Interviewer: The target is a LysR family transcriptional regulator from Lactobacillus: MNFKQLNYFLVVAEEGQITSAAKRLFVGQPALSYQLKQLEEELGAKLFIRQPYGIELTEAGKKLRDYAGQILTLAKNVQTEITELDRGDSFCGHDRHGRRGSGQSQRDRDQ

The starting binder is a nanobody, numbered sequentially: QVQLVESGGGLVQPGRSLRLSCAASGYIVGSGIMAWYRQAPGKQRELVASIGFLDFAGYADSVKGRFTISRDNGKNTVYLQMNSLKPEDTAVYYCNVNSDKYWGQGTQVTVSS

Predicted structure:
């Protein structure tokens, strides 16, 4: 189970259609379906119910939606807090470009 | 009540840059996938970029390498940095959440000599 699979799962749950989720994610539908299948196999449960008008979550899918949201939020919070610690010298008015400690790679974040 | 307000559009020369902003209220930026669409005159609205959980981002082929979607959860705002603008990028740009449900009013981008 990985963050990409959880992101894909949550987007499919929101869209209610694998085709539209694949479009919004800019991924091929076969690749999206494969990752969701791998996630279901790892968890040992089906997450979706096929319907004529789209897909719905199983009870396992509803549980995963709730936990996946929390997991991804915590993952983002950790990334943000660690990045702020690496840039912590800016809070003392000493933030100068290129003076970060460990040489931590920087995403295109606000400076 | 979800509201999305786009800003940052304008008239610019080819090769220049603009940054669009989408300020959200009644919706927490980062709690779902958010997208930028655009609609040129006489054309259908098309998906340009999306940003999901953990900043997983995707782009239409026509804008890859030139546009960057990002967000600031503290300001509850999503951005579209548009570099190397071309006349073909002329359109009204819309911010969207929840696929077809919540849209902003749009901001006009015109790229012309």

Where do they meet?

Designer: Mainly on target helices carrying F3, N7, L10, V11, E14, R24, L25, L72 and K76, plus the loop residue F26. The binder uses all three CDR loops and framework L47. Every structure and binding change here is a model's prediction, not an observation.

Interviewer: Each round alters the parent, the best design so far. What about A57P in CDR2, with N98G and S99G in CDR3?

Designer: A57 has no steady contact, N98 grazes target E14 and R24, and S99 hydrogen-bonds to target E15. The trio is predicted to diminish binding. That bond disappears and proline adds no contact, though no single substitution can be blamed.

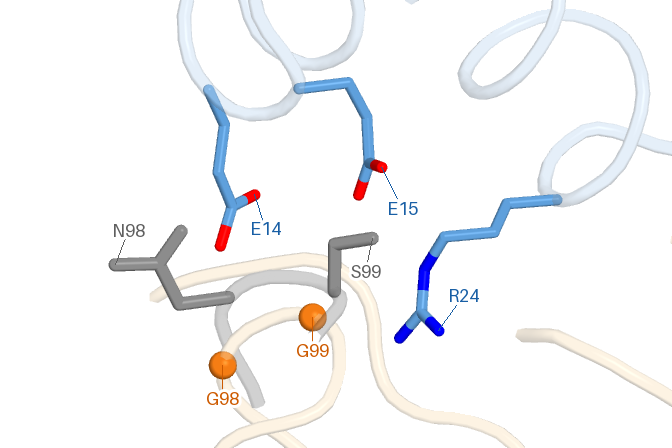
S99G and N98G beside E14, E15 and R24, with old side chains gray, new ones orange and target residues blue. Here and below, any dashes link polar atoms that lie close in one sampled model; the discussion ignores those that don't recur across predictions.

Interviewer: And G32S in CDR1 with N96G?

Designer: G32 brushes target E14, while N96 in CDR3 hydrogen-bonds to target R24. Affinity is expected to be reduced. Serine gains a bond to E14, but glycine loses the one to R24, which may matter more.

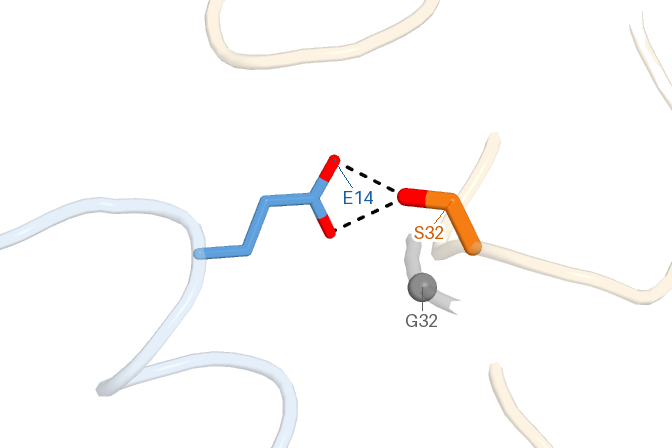
G32S next to target E14.

Interviewer: What do F53L and D55Y do in CDR2?

Designer: F53 lies against target N7, L10 and L72, with a backbone bond to N7. D55 forms a salt bridge with target K76. These substitutions are predicted to diminish binding. Leucine keeps only L72, and tyrosine rests on target Q79, probably poor compensation for the lost ring contacts and charge pair.

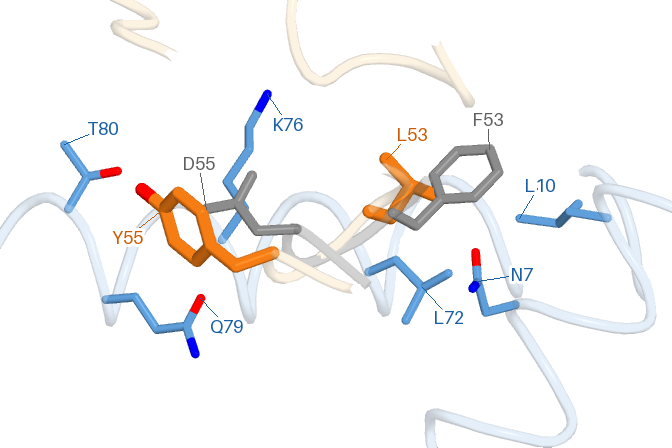
F53L and D55Y among target N7, L10, L72, K76 and Q79.

Interviewer: Suppose those become F53W and D55E, alongside S50N?

Designer: S50, also in CDR2, bonds to the backbone of target R24 and touches F26. The combination is expected to reduce affinity sharply. No reliable pose emerges. All three side chains grow, so crowding is possible.

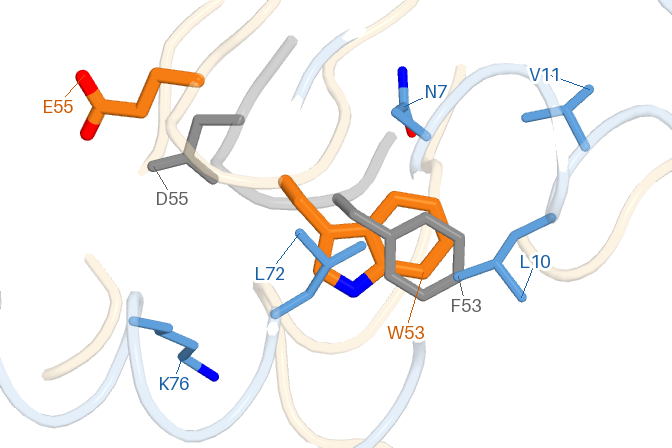
F53W and D55E with target N7, L10, L72 and K76.

Interviewer: How about G52S, F53Q and L54T?

Designer: G52 skims target N7, F53 covers N7, L10 and L72, and L54 nestles against target F3, L72, A75 and K76. Binding is predicted to diminish greatly. The binder cannot be placed confidently, plausibly because polar groups replace two hydrophobic anchors.

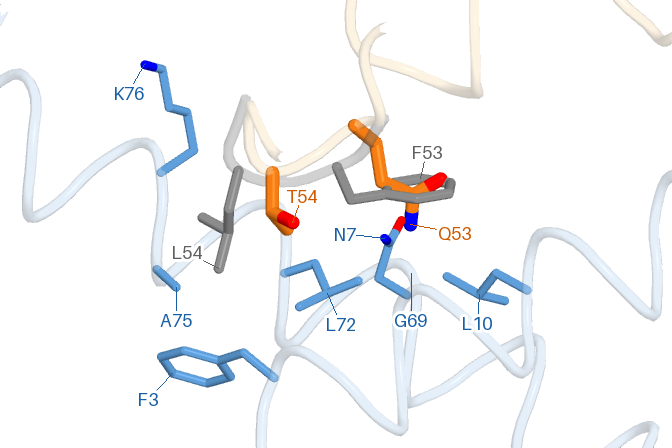
L54T and F53Q overlaid on the parent's pose, near target F3, N7, L10 and L72.

Interviewer: And L54F with N96Y?

Designer: L54 occupies that largely hydrophobic patch, and N96 bonds to target R24. The pair is expected to reduce affinity. The pose shifts, phenylalanine misses L72, and tyrosine finds no steady partner. Binder N98 gains bonds to target E14, E15 and R24, apparently not offsetting the losses, which include binder I33's backbone bond to R24.

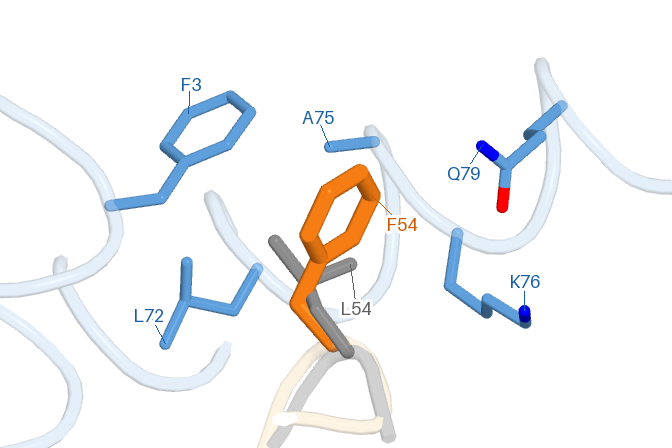
L54F by target F3, L72, A75 and K76.

Interviewer: What happens with F53Y and N98G?

Designer: F53 contacts target N7, L10 and L72, while N98 only grazes E14 and R24. This round is predicted to boost binding and becomes the parent. Tyrosine preserves the ring's contacts and the backbone bond, and glycine still brushes E14. The contacts don't explain the gain.

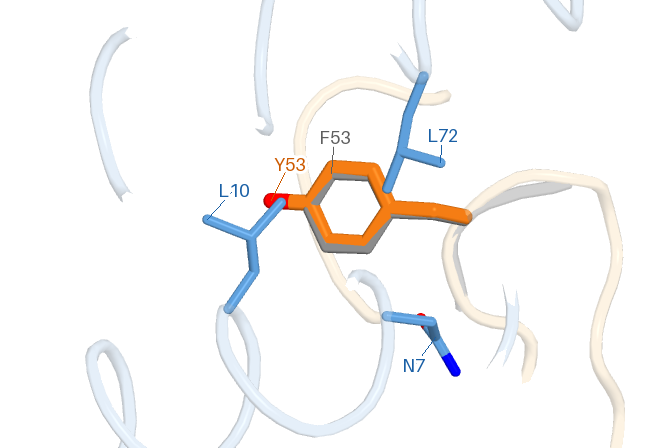
F53Y against target N7, L10 and L72.

Interviewer: From there, G32S, S50I and Y59I?

Designer: G32 lightly touches target E14, S50 bonds to R24's backbone, and Y59 in CDR2 skims target F26. Affinity is expected to be much reduced. The pose is unresolved, but isoleucine cannot supply serine's side-chain hydrogen bond, which may contribute.

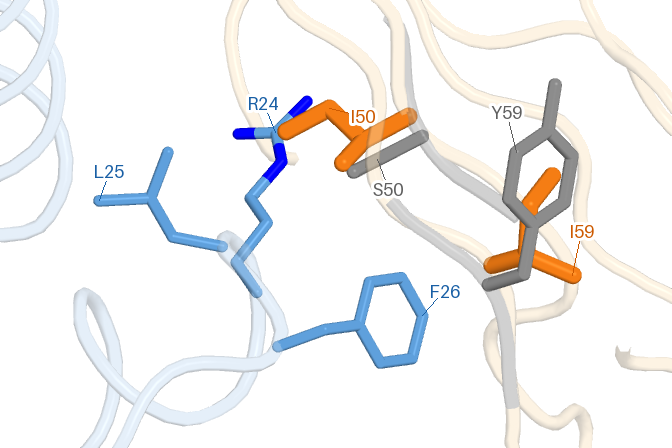
S50I and Y59I near target R24, L25 and F26.

Interviewer: What about I33S and M34Y in CDR1, with N96Q?

Designer: I33 leans on target V11 and R24, M34 has no steady contact, and N96 bonds to R24. Together they are expected to enhance affinity, and all three carry forward. In a shifted pose, S33 bonds to target E14 and R24 through both side chain and backbone. Q96 keeps the R24 bond, Y34 grazes R24, and binder Y53 now bonds to E14. A small hydroxyl probably suits these charged neighbours.

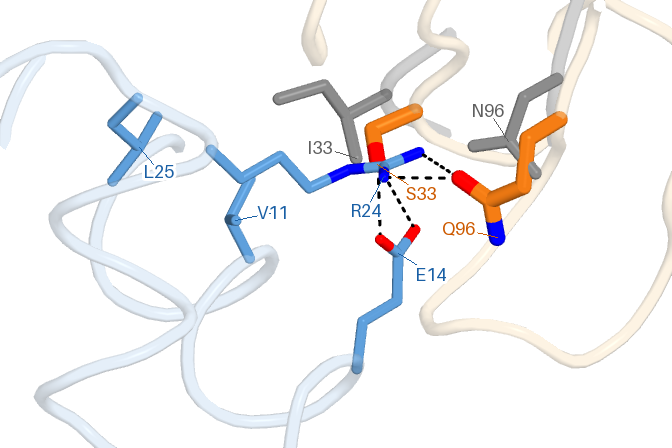
I33S and N96Q with target V11, E14, R24 and L25.

Interviewer: And G52S, G58I and Y59L, all in CDR2?

Designer: The old contacts are faint: G52 with target N7, the others with F26. A large drop in binding is predicted. There is no trustworthy pose to inspect. Replacing two glycines might crowd the interface or strain the loop.

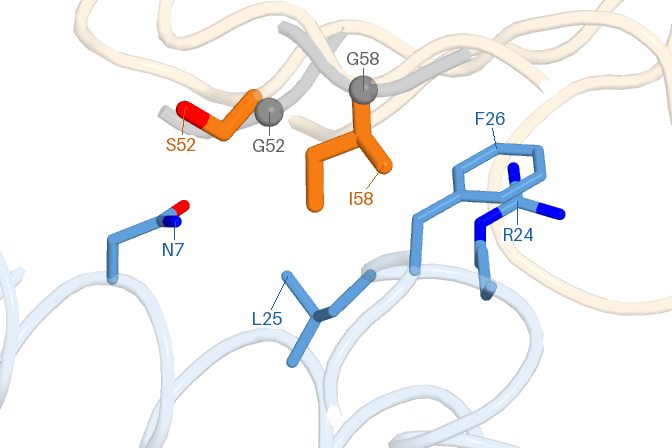
G58I and G52S superimposed on the parent's pose, by target N7, L25 and F26.

Interviewer: How do G52D, F56M and S99G fare?

Designer: G52 skims target N7, F56 in CDR2 lies on F3, K4 and N7, and S99 now rests against E14. Predicted binding is about unchanged, so the parent stays. The pose moves and aspartate hydrogen-bonds to N7, but methionine abandons F56's contacts and glycine only brushes E14 and E15. Gains and losses may cancel.

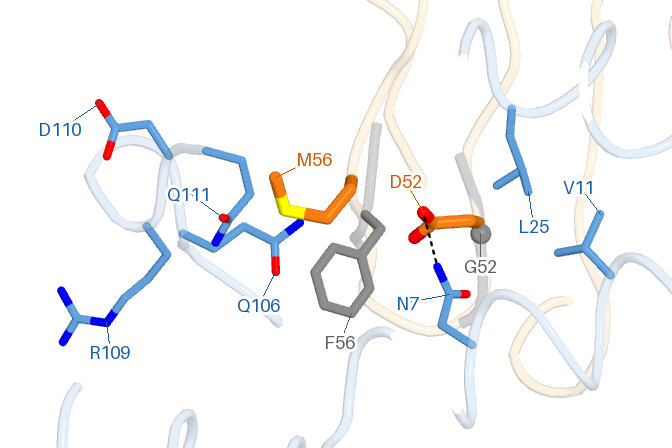
F56M and G52D with target N7, V11, L25 and Q106.

Interviewer: What of G32F, L54V and Q96W?

Designer: G32 grazes target E14, L54 touches F3, A75 and K76, and Q96 bonds to R24. They are expected to reduce affinity substantially. Phenylalanine gains contact with target L10 and E14, but valine reaches only L72 and tryptophan lies against R24 without bonding. Binder S33 loses its backbone bond to R24, and Y53 loses E14. Bulk seems to disrupt the polar network.

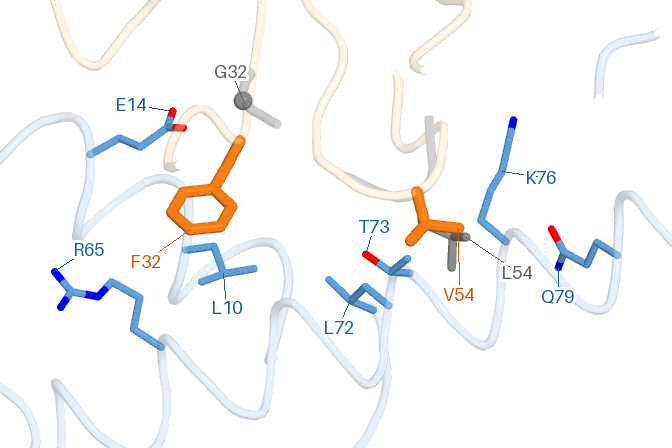
L54V and G32F near target L10, E14, L72 and K76.

Interviewer: And I28T, S33I and G98D?

Designer: I28 in CDR1 has no steady contact, S33 bonds to target E14 and R24, and G98 skims E14, E15 and R24. This set is predicted to diminish binding severely. Threonine adds no contact, isoleucine gives up the E14 bonds, and aspartate puts negative charge beside E14. Lost bonds and repulsion probably compound.

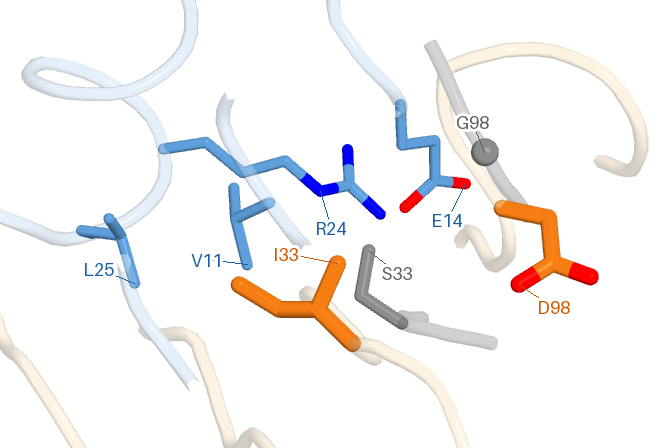
S33I and G98D beside target V11, E14 and R24.

Interviewer: Suppose G52D and F56M come with D100S?

Designer: G52 skims target N7, F56 touches F3, K4 and N7, and D100 in CDR3 has no steady partner. Affinity is expected to be enhanced, making this the parent. The pose shifts, D52 bonds to N7 and touches target L25, and binder L54 trades A75 and K76 for N7. Neither M56 nor S100 makes steady contact. The same pair was neutral with S99G, so keeping S99 or removing D100's charge may make the difference.

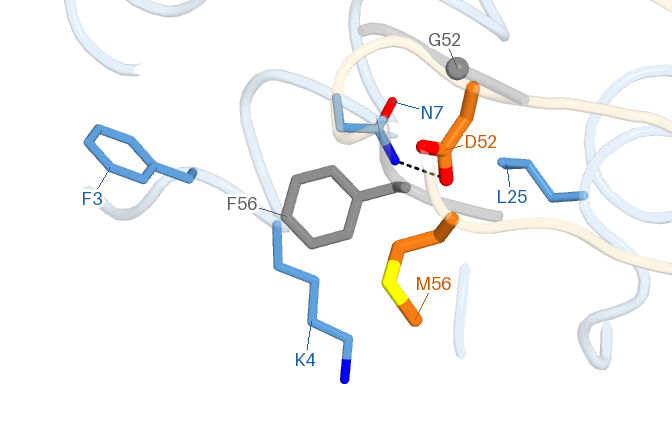
F56M and G52D with target F3, K4, N7 and L25.

Interviewer: What about D52R, G58F and S100A?

Designer: D52 engages target N7 and L25, G58 grazes F26, and S100 lacks steady contact. Binding is predicted to be far weaker. No dependable pose forms, perhaps because arginine and phenylalanine need more room than is available.

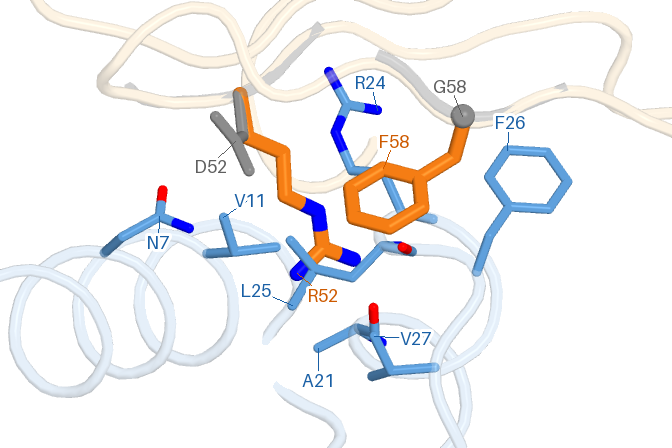
D52R and G58F laid over the parent's pose, near target N7, L25 and F26.

Interviewer: And S33Y with S50D?

Designer: S33 bonds to target E14 and R24, and S50 to R24's backbone. The pair is expected to reduce affinity steeply. The binder's placement is uncertain. Tyrosine may be too large, and aspartate cannot donate a hydrogen bond as serine does.

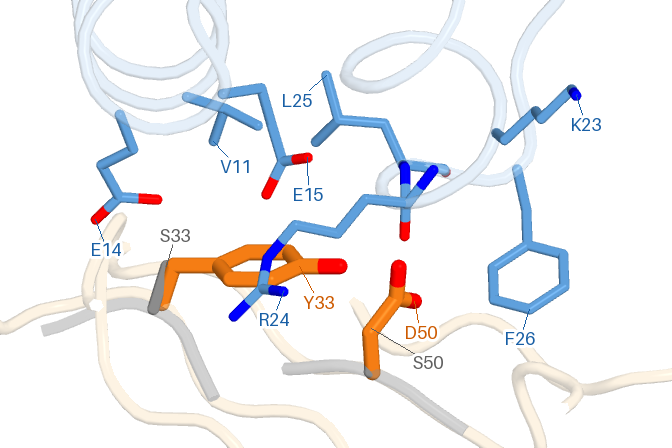
S33Y and S50D placed on the parent's pose, around target E14, R24 and F26.

Interviewer: How about S31D with Y59I?

Designer: S31 in CDR1 brushes target T73 and K76, and Y59 skims F26. Expected affinity is essentially the same, and the parent stands. The pose shifts and aspartate forms a salt bridge with K76, while isoleucine still skims F26. The contacts leave unclear why the bridge brings no net gain.

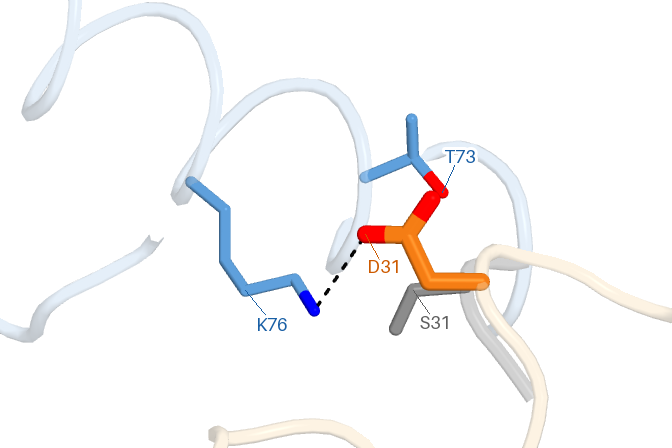
S31D by target T73 and K76, with the old binder laid onto the new pose.

Interviewer: Which design is best overall?

Designer: The one carrying I33S, M34Y, G52D, F53Y, F56M, N96Q, N98G and D100S. It is predicted to bind far better than the start, with a confidently modelled interface: QVQLVESGGGLVQPGRSLRLSCAASGYIVGSGSYAWYRQAPGKQRELVASIDYLDMAGYADSVKGRFTISRDNGKNTVYLQMNSLKPEDTAVYYCQVGSSKYWGQGTQVTVSS

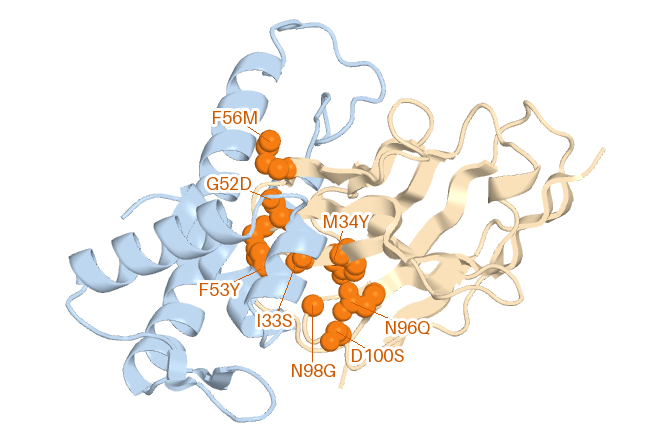
The final complex, with the target pale blue, the binder pale orange and side chains differing from the start as orange spheres.

Interviewer: What does this target want from a binder?

Designer: The predictions favor polar partners for target E14 and R24: small serines at binder positions 33 and 50, and an amide at 96, with binder L47 against R24 and F26. For target N7 they favor aspartate at 52. Tyrosine at 53 covers target L10, V11 and L72 while bonding to E14, leucine at 54 meets F3, N7 and L72, and aspartate at 55 pairs with K76.

They disfavor larger side chains at binder 33, 50 and 58, replacing both 53 and 54 with polar residues, losing position 96's bond to R24, and negative charge at 98 beside E14. Since substitutions come in groups, these preferences are inferences from combinations.